The target is a VapC family toxin from a type II toxin-antitoxin system of Salinisphaera: MLFWDACAVIYFVDNIEPWASRLSARLLELDSRFSGHAVSELSLLECRIKPLREQNAAVLAAYDRFFSRKDLLQVPVNKAVILEAARVRAAYNLKTPDAFQAASALSLAGEVLFVTNDRCFDKVLGLRTEIIE

The starting design is a 93-residue minibinder: NKLKERKKELKQVKKDAKKLKKKLKKKGNKKEVKDAKKAIKIVEKALKNLDEITIKKSFKKGDEINKLSPFLFYEIPFYYSVAEAYLEVLKKQ

Computed backbone of the complex, before any changes:
């Protein structure tokens, strides 16, 4: 399972270089090693802030289409995830949004690769990170 | 022949996005021209990766190619559907 941090979704959908190109190359390189894609439901909030401020209907529609995929697993922000995010934030001093992203990925069973551009996630025990440099 | 189908779909979206970009540019819709460019670039990334998959299959003649690439089933549709969403909104401009 590839778990997309909110920044990875933003780079992909909004086509933000150089990370959009680096992510595309990594997705191809990781092909056949992971089946399926996951996000946190919190990423709906994080992704929509800028296009809402800019009143950009096209970018909003692009995010809506990305999140409407039936083969995209969306991890809910439920009590279990909230409690795990509190633990992660306390243990690793992550900012609250980052703690929710990590907690959502940690809540999934099986092999999970956490795709992000932020090395702050490297210190989280039990979280396998793929850093888009 | 899933590979050919994906290429055809992506090439059509790219063609439509380029036509729409020209129309928006003539109207002076600078913000919308930028969004049309994003759709083109998203499709170009998908096409680049499809070309690389095609090359990989050509070089693996001594290996089994019967494994379906998850990229063709999962990642390509993400590129296509996102680019198409851009166009659906921009056509109304």
């Amino acid at each position: 399972m590839l778990f997309w941090d909110a920044c990875a979704v933003i780079y992909f959908v909004d086509n933000i270089e150089p990370w959009a190109s680096r992510l595309s190359a990594r997705l191809l390189e990781l092909d056949s090693r992971f089946s399926g894609h996951a996000v946190s439901e919190l990423s709906l909030l994080e992704c929509r802030i800028k296009p809402l401020r800019e009143q950009n209907a096209a970018v909003l529609a692009a995010y809506d289409r990305f999140f409407s995929r039936k083969d995209l697993l969306q991890v809910p922000v439920n009590k279990a995830v909230i409690l795990e995010a509190a633990r992660v934030r306390a243990a690793y001093n992550l900012k609250t949004p980052d703690a929710f992203q990590a907690a959502s990925a940690l809540s999934l069973a099986g092999e999970v690769l956490f795709v992000t551009n932020d090395r702050c996630f490297d210190k989280v025990l039990g979280l396998r990170t793929e850093i888009i440099e | 022949n899933k590979l050919k189908e994906r290429k055809k779909e992506l090439k059509q979206v790219k063609k439509d996005a380029k036509k729409l970009k020209k129309k928006l540019k003539k109207k002076g819709n600078k913000k919308e021209v930028k969004d049309a460019k994003k759709a083109i670039k998203i499709v170009e990334k998908a096409l680049k990766n499809l070309d690389e998959i095609t090359i990989k299959k050509s070089f693996k003649k001594g290996d089994e190619i019967n494994k379906l690439s998850p990229f063709l089933f999962y990642e390509i549709p993400f590129y296509y559907s996102v680019a198409e969403a851009y166009l659906e909104v921009l056509k109304k401009q």

The site on the target combines nonpolar patches (F12, V13 and F66; L27 and L28; A58, V59 and A62) with polar and charged residues, including D14, N15, E17, S24, D31, R65 and R69. The binder meets it mainly through helices 2 and 3. Every structure here, and every verdict on a mutation's effect, is computed rather than measured. Each step mutates the baseline, the best design so far.

## Step 1: I42V, Y86E, L90I

Q: Binder I42 touches target N15, and L90 touches target A58. Binder Y86 lies against target A58, V59 and A62 and hydrogen-bonds to the V13 backbone. What do I42V, Y86E and L90I do?

A: Predicted binding is far weaker, and the baseline stays. No reliable pose emerges. A carboxylate facing that nonpolar patch is a plausible cause, though Y86E is not isolated.

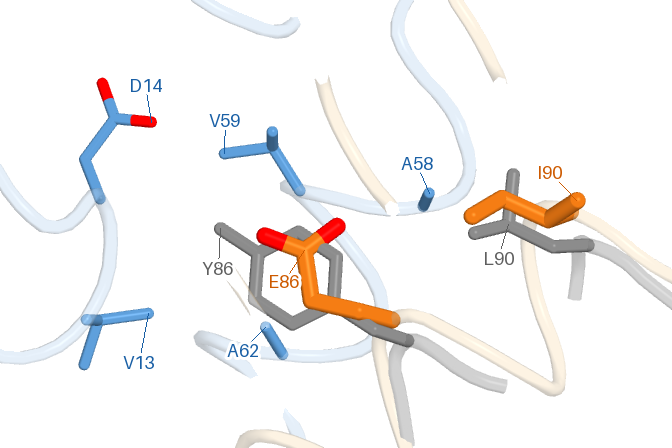
Y86E and L90I overlaid on the baseline pose near target V13, A58, V59 and A62, with old side chains gray, new ones orange and target residues blue. Dashes in these pictures mark polar contacts in a single prediction; the description keeps to bonds found in a majority of the models.

## Step 2: D35N, F78M

Q: In binder helix 2, D35 hydrogen-bonds to target N56 and touches A58. In helix 3, F78 contacts target F12, H37, F66, R69 and L72. How do D35N and F78M fare?

A: The modelled interface improves, and both mutations join the baseline. N35 keeps the aspartate's contacts, while M78 trades target L72 for W4. Flexible methionine may fit this pocket better, but removing the charge at 35 could also contribute.

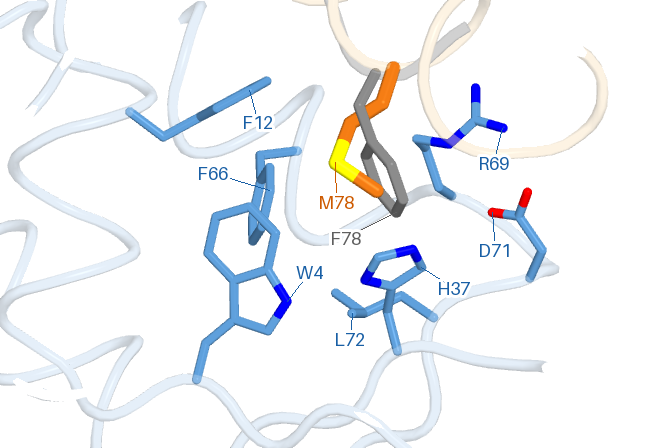
F78M among target W4, F12, H37, F66 and R69.

## Step 3: N35W, S69T, P70N

Q: Binder N35 hydrogen-bonds to target N56, binder S69 in the loop bonds to target D31, and P70 touches target S32. What follows from N35W, S69T and P70N?

A: The calculation strongly disfavors the set. W35 touches target N56 without bonding, T69 has no lasting contact, and N70 shifts to target S35. The lost hydrogen bonds probably contribute.

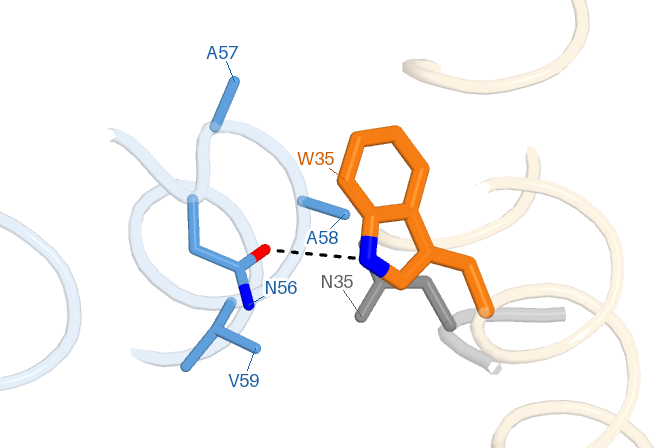
N35W beside target N56 and A58.

## Step 4: F71W, M78D, Y86V

Q: Along binder helix 3, F71 covers target L27 and L28, M78 sits by target F12 and F66, and Y86 covers target A58, V59 and A62. What about F71W, M78D and Y86V?

A: This variant comes out far behind in the prediction, without a dependable pose. Burying aspartate among aromatic rings is likely costly, although either size change could also hurt.

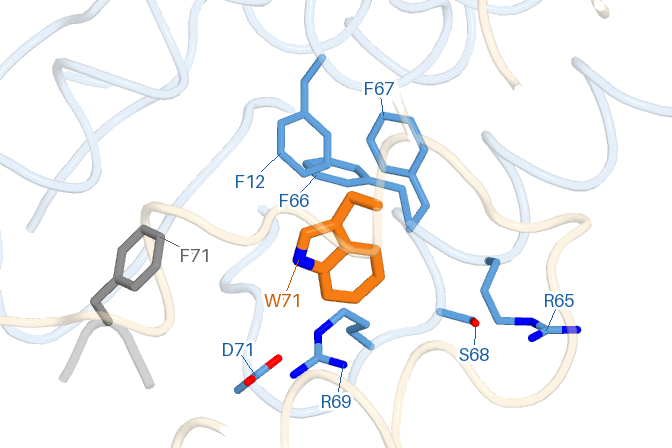
F71W overlaid on the baseline pose, with target F12, R65, F66 and R69.

## Step 5: N49T, I53E

Q: Binder N49 hydrogen-bonds to the side chain and backbone of target S24, and both it and I53 touch target L28. How do N49T and I53E affect binding?

A: By the model, the design is much less likely to bind, and its placement is uncertain. Threonine may not reach S24, and glutamate is presumably a poor neighbor for leucine.

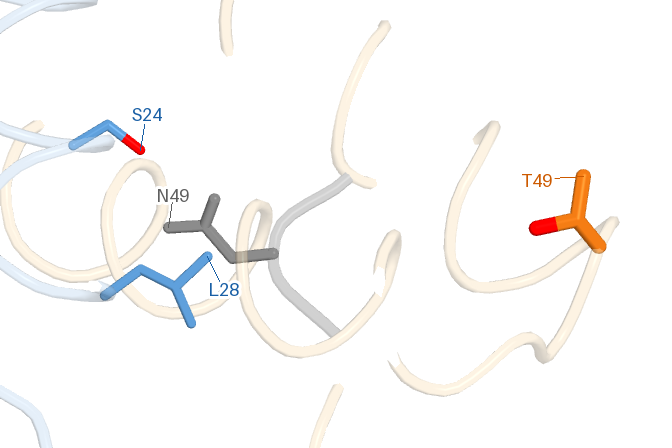
N49T overlaid on the baseline pose near target S24 and L28.

## Step 6: E75L, E88D

Q: Binder E75 rests against target L27 and H37, while E88 forms a salt bridge with target R65. What do E75L and E88D change?

A: Predicted binding is about the same, so neither is kept. L75 touches target L27 but loses H37, and D88 preserves the bridge. The flexible arginine apparently accommodates a shorter acid.

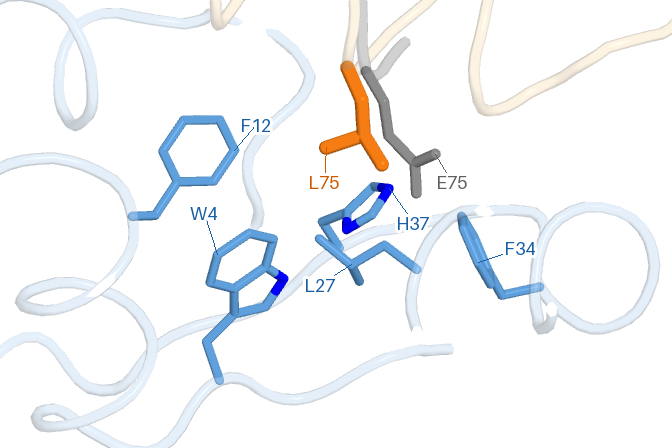
E75L near target L27, F34 and H37.

## Step 7: I42F, Y79F

Q: Binder I42 touches target N15, while Y79 meets target F12 and hydrogen-bonds to S24. How do I42F and Y79F compare?

A: The modelled interface deteriorates sharply. F42 reaches target F12 and V13 as well as N15, while binder V82 loses V13. F79 touches target S24 but cannot bond to it. Crowding at 42 or the missing hydroxyl could be responsible.

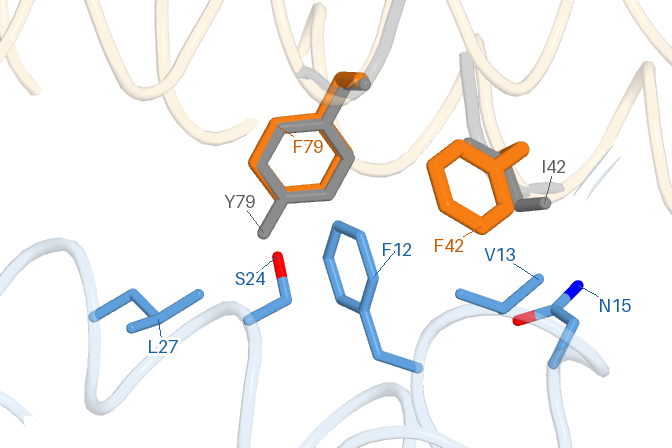
I42F and Y79F with target F12, V13, N15 and S24.

## Step 8: K38E, F71L

Q: Binder K38 forms a salt bridge with target D14. Binder F71 covers target L27 and L28, its backbone bonding to D31. What happens with K38E and F71L?

A: Predicted binding is much weaker, with no trustworthy pose. Glutamate would probably repel target D14, and leucine may cover less of the nonpolar patch.

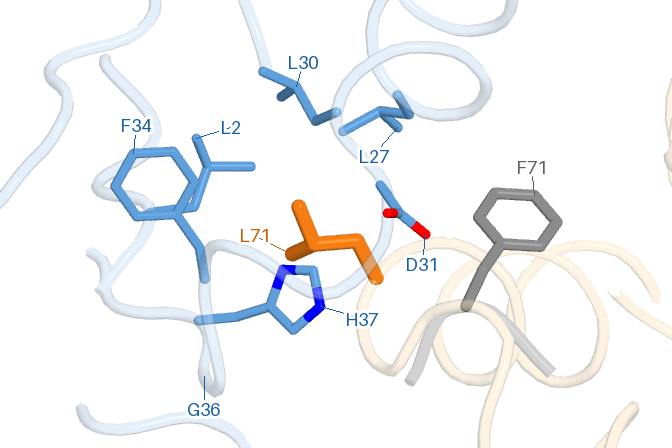
F71L with target L2, L27, D31 and F34.

## Step 9: E52K, E75L, S81D

Q: Binder E52 touches target L28, and E75 touches target L27 and H37. Binder S81 contacts target R65, including through a backbone hydrogen bond. What results from E52K, E75L and S81D?

A: The trio comes out ahead in the prediction and becomes the baseline. K52 still touches target L28, L75 nestles among target L2, L27 and F34, and D81 gains a salt bridge with target R69. Binder K57 and L68 add hydrogen bonds to target S32. Better charge matching may help, since E75L brings no gain when paired with E88D, but no mutation earns sole credit.

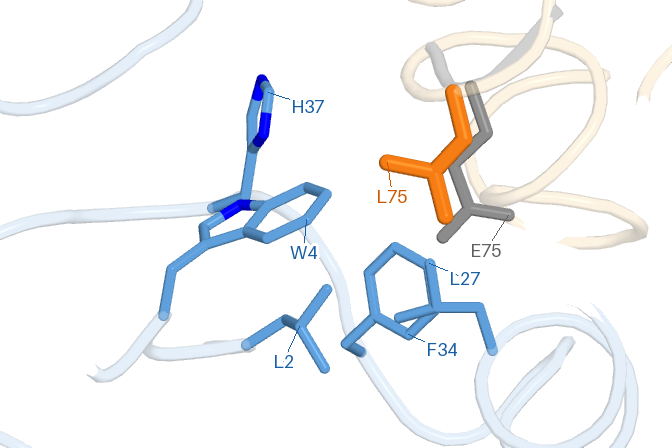
E75L among target L2, L27 and F34.

## Step 10: K45H, Y79H

Q: Binder K45 forms a salt bridge with target E17, bonds to N15 and lies along A20, S21 and S24. Binder Y79 engages target F12 and S24. How do K45H and Y79H fare?

A: The calculation disfavors them. H79 keeps the tyrosine's contacts, but H45 loses target A20 and only hydrogen-bonds to N15 and E17. Losing the charge pair may matter, as may the binder loop's lost bonds to target S32.

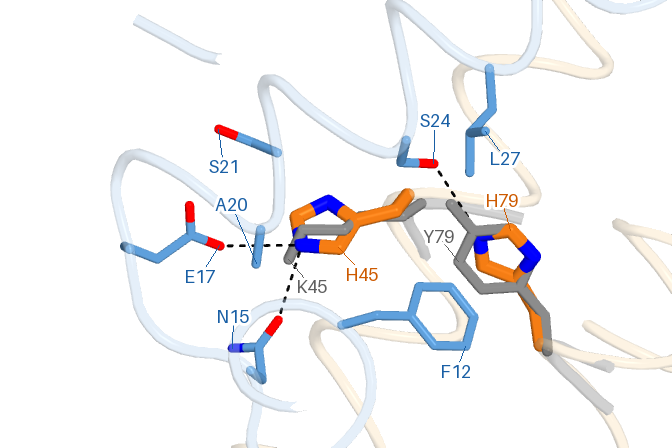
K45H and Y79H with target F12, N15, E17 and S24.

## Step 11: Y74I, P77G

Q: Binder Y74 spans target S35, G36, H37 and D71, bonding to the S35 backbone, while P77 grazes target R69. What do Y74I and P77G do?

A: The prediction is essentially unchanged, and the baseline stands. I74 retains target H37 and D71, and the G77 backbone bonds to target R69. Binder F71 gains nonpolar contacts, perhaps offsetting losses at 74 and in the loop.

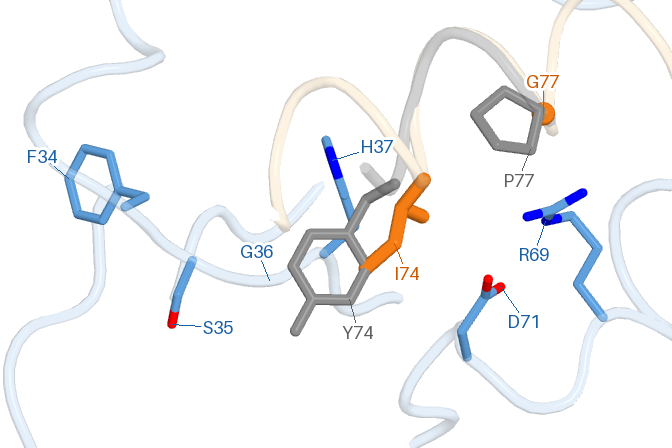
Y74I and P77G near target S35, H37, R69 and D71.

## Step 12: K34E, F71K, Y79H

Q: Binder K34 has no consistent target partner, F71 covers target L27, L28 and D31, and Y79 engages target F12 and S24. What follows from K34E, F71K and Y79H?

A: Binding is far less likely by the model, which finds no convincing pose. Placing charged lysine against the target's leucines is a reasonable suspect, though the other mutations may contribute.

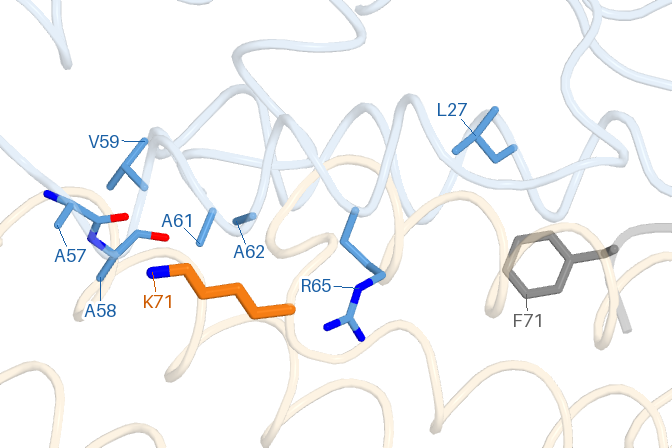
F71K overlaid on the baseline pose, with target L27, A58, A62 and R65.

## Step 13: K45S, N49T

Q: Binder K45 bonds to target N15 and E17, and binder N49 to target S24. How does the design respond to K45S and N49T?

A: Predicted binding is weaker. S45 only brushes target S24, and T49 scarcely meets target L28. Both seem too short to sustain helix 2's polar network.

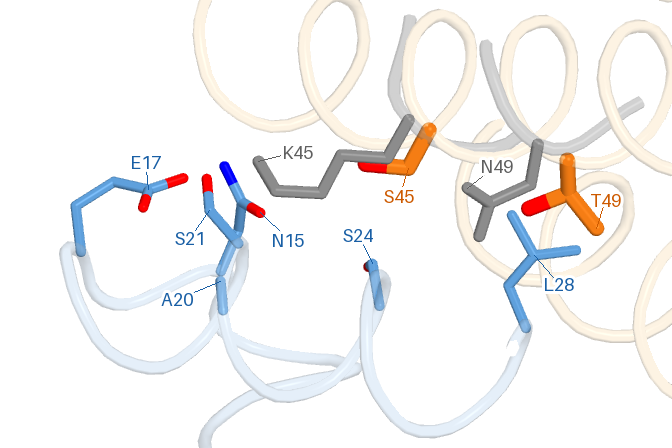
K45S and N49T with target N15, E17, S24 and L28.

## Step 14: K38E, Y79L

Q: Binder K38 pairs with target D14, while Y79 touches target F12 and bonds to S24. What comes of K38E and Y79L?

A: The pair falls far behind in the prediction. E38 exchanges the salt bridge for a hydrogen bond to target N15. L79 keeps target F12, but neither it nor binder N49 bonds to S24. These polar losses probably outweigh added nonpolar contacts elsewhere.

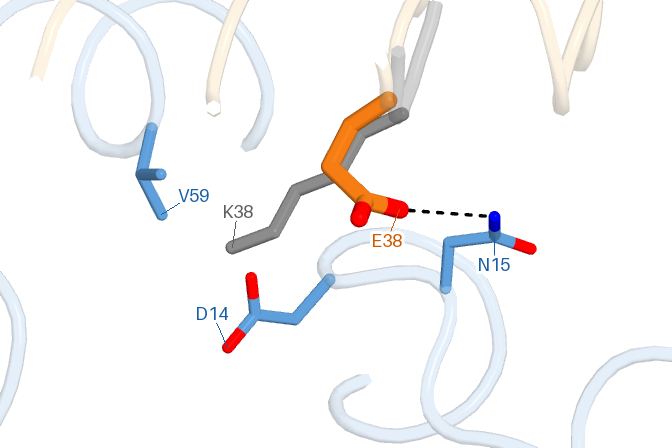
K38E beside target D14 and N15.

## Step 15: K41P, K67I, E84R

Q: Binder K41 grazes target N15, E84 grazes target R65, and K67 in the loop has no regular target partner. What about K41P, K67I and E84R?

A: The modelled interface deteriorates greatly. P41 touches target N15, I67 and R84 make no lasting contact, and binder K57 loses its bonds to target D31 and S32. The mutated residues' contacts explain little; proline may distort helix 2.

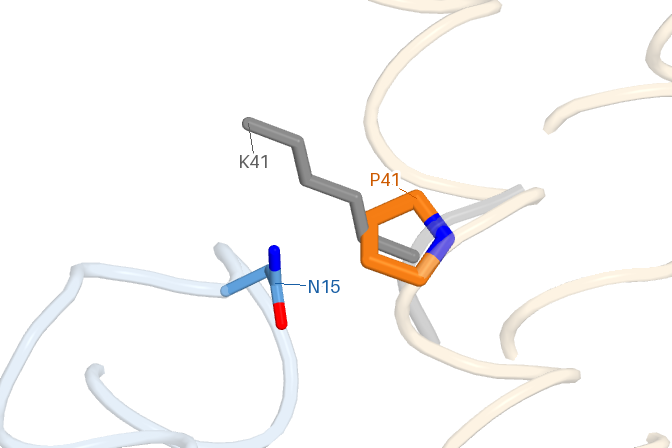
K41P beside target N15.

## Step 16: L75S, Y86W

Q: Binder L75 contacts target L2, L27 and F34, while Y86 covers target A58, V59 and A62 and bonds to the V13 backbone. How do L75S and Y86W fare?

A: They are heavily disfavored by the calculation. W86 reproduces the tyrosine's contacts, while S75 swaps nonpolar packing for hydrogen bonds to target D31. That exchange may be costly, or tryptophan's bulk may disturb neighbors, since binder N35 loses its bond to target N56.

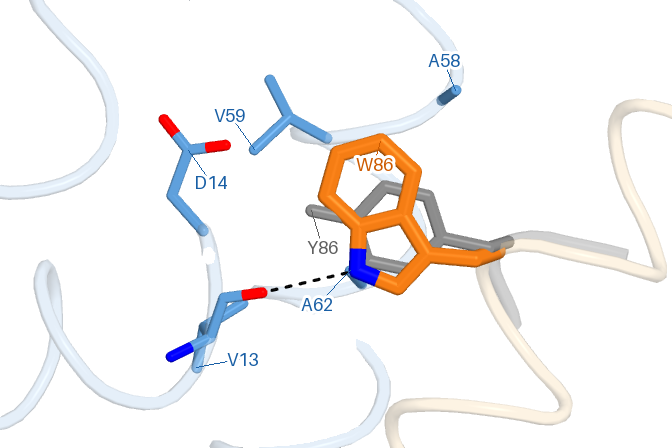
Y86W against target V13, A58, V59 and A62.

## What the target wants

The best design overall is the step 9 baseline, carrying D35N, E52K, E75L, F78M and S81D: NKLKERKKELKQVKKDAKKLKKKLKKKGNKKEVKNAKKAIKIVEKALKNLDKITIKKSFKKGDEINKLSPFLFYLIPMYYDVAEAYLEVLKKQ

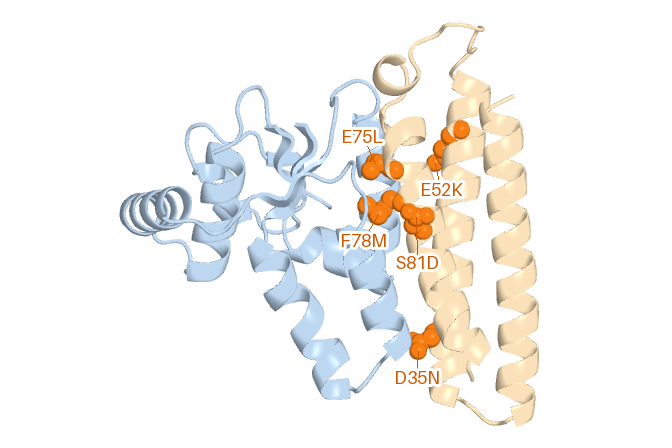
The final complex, with the target pale blue, the binder pale orange and side chains that differ from the start as orange spheres.

The predictions favor a nonpolar face on binder helix 3: F71 and L75 around target L27, and M78 and V82 against target F12 and F66. Tyrosines at binder 79 and 86 combine packing with hydrogen bonds, while acids at 81 and 88 meet target R69 and R65.

On helix 2, they favor lysines at 38 and 45 opposite target D14 and E17, asparagines at 35 and 49 for target N56 and S24, and nonpolar I53 beside target L28. Binder positions 74, 77 and 88 appear to tolerate the substitutions tried.

Disfavored designs put new charges against nonpolar patches, reverse binder K38, shorten its polar neighbors, replace Y79 or place proline within helix 2. Because the mutations come in groups, each single-position preference remains an inference.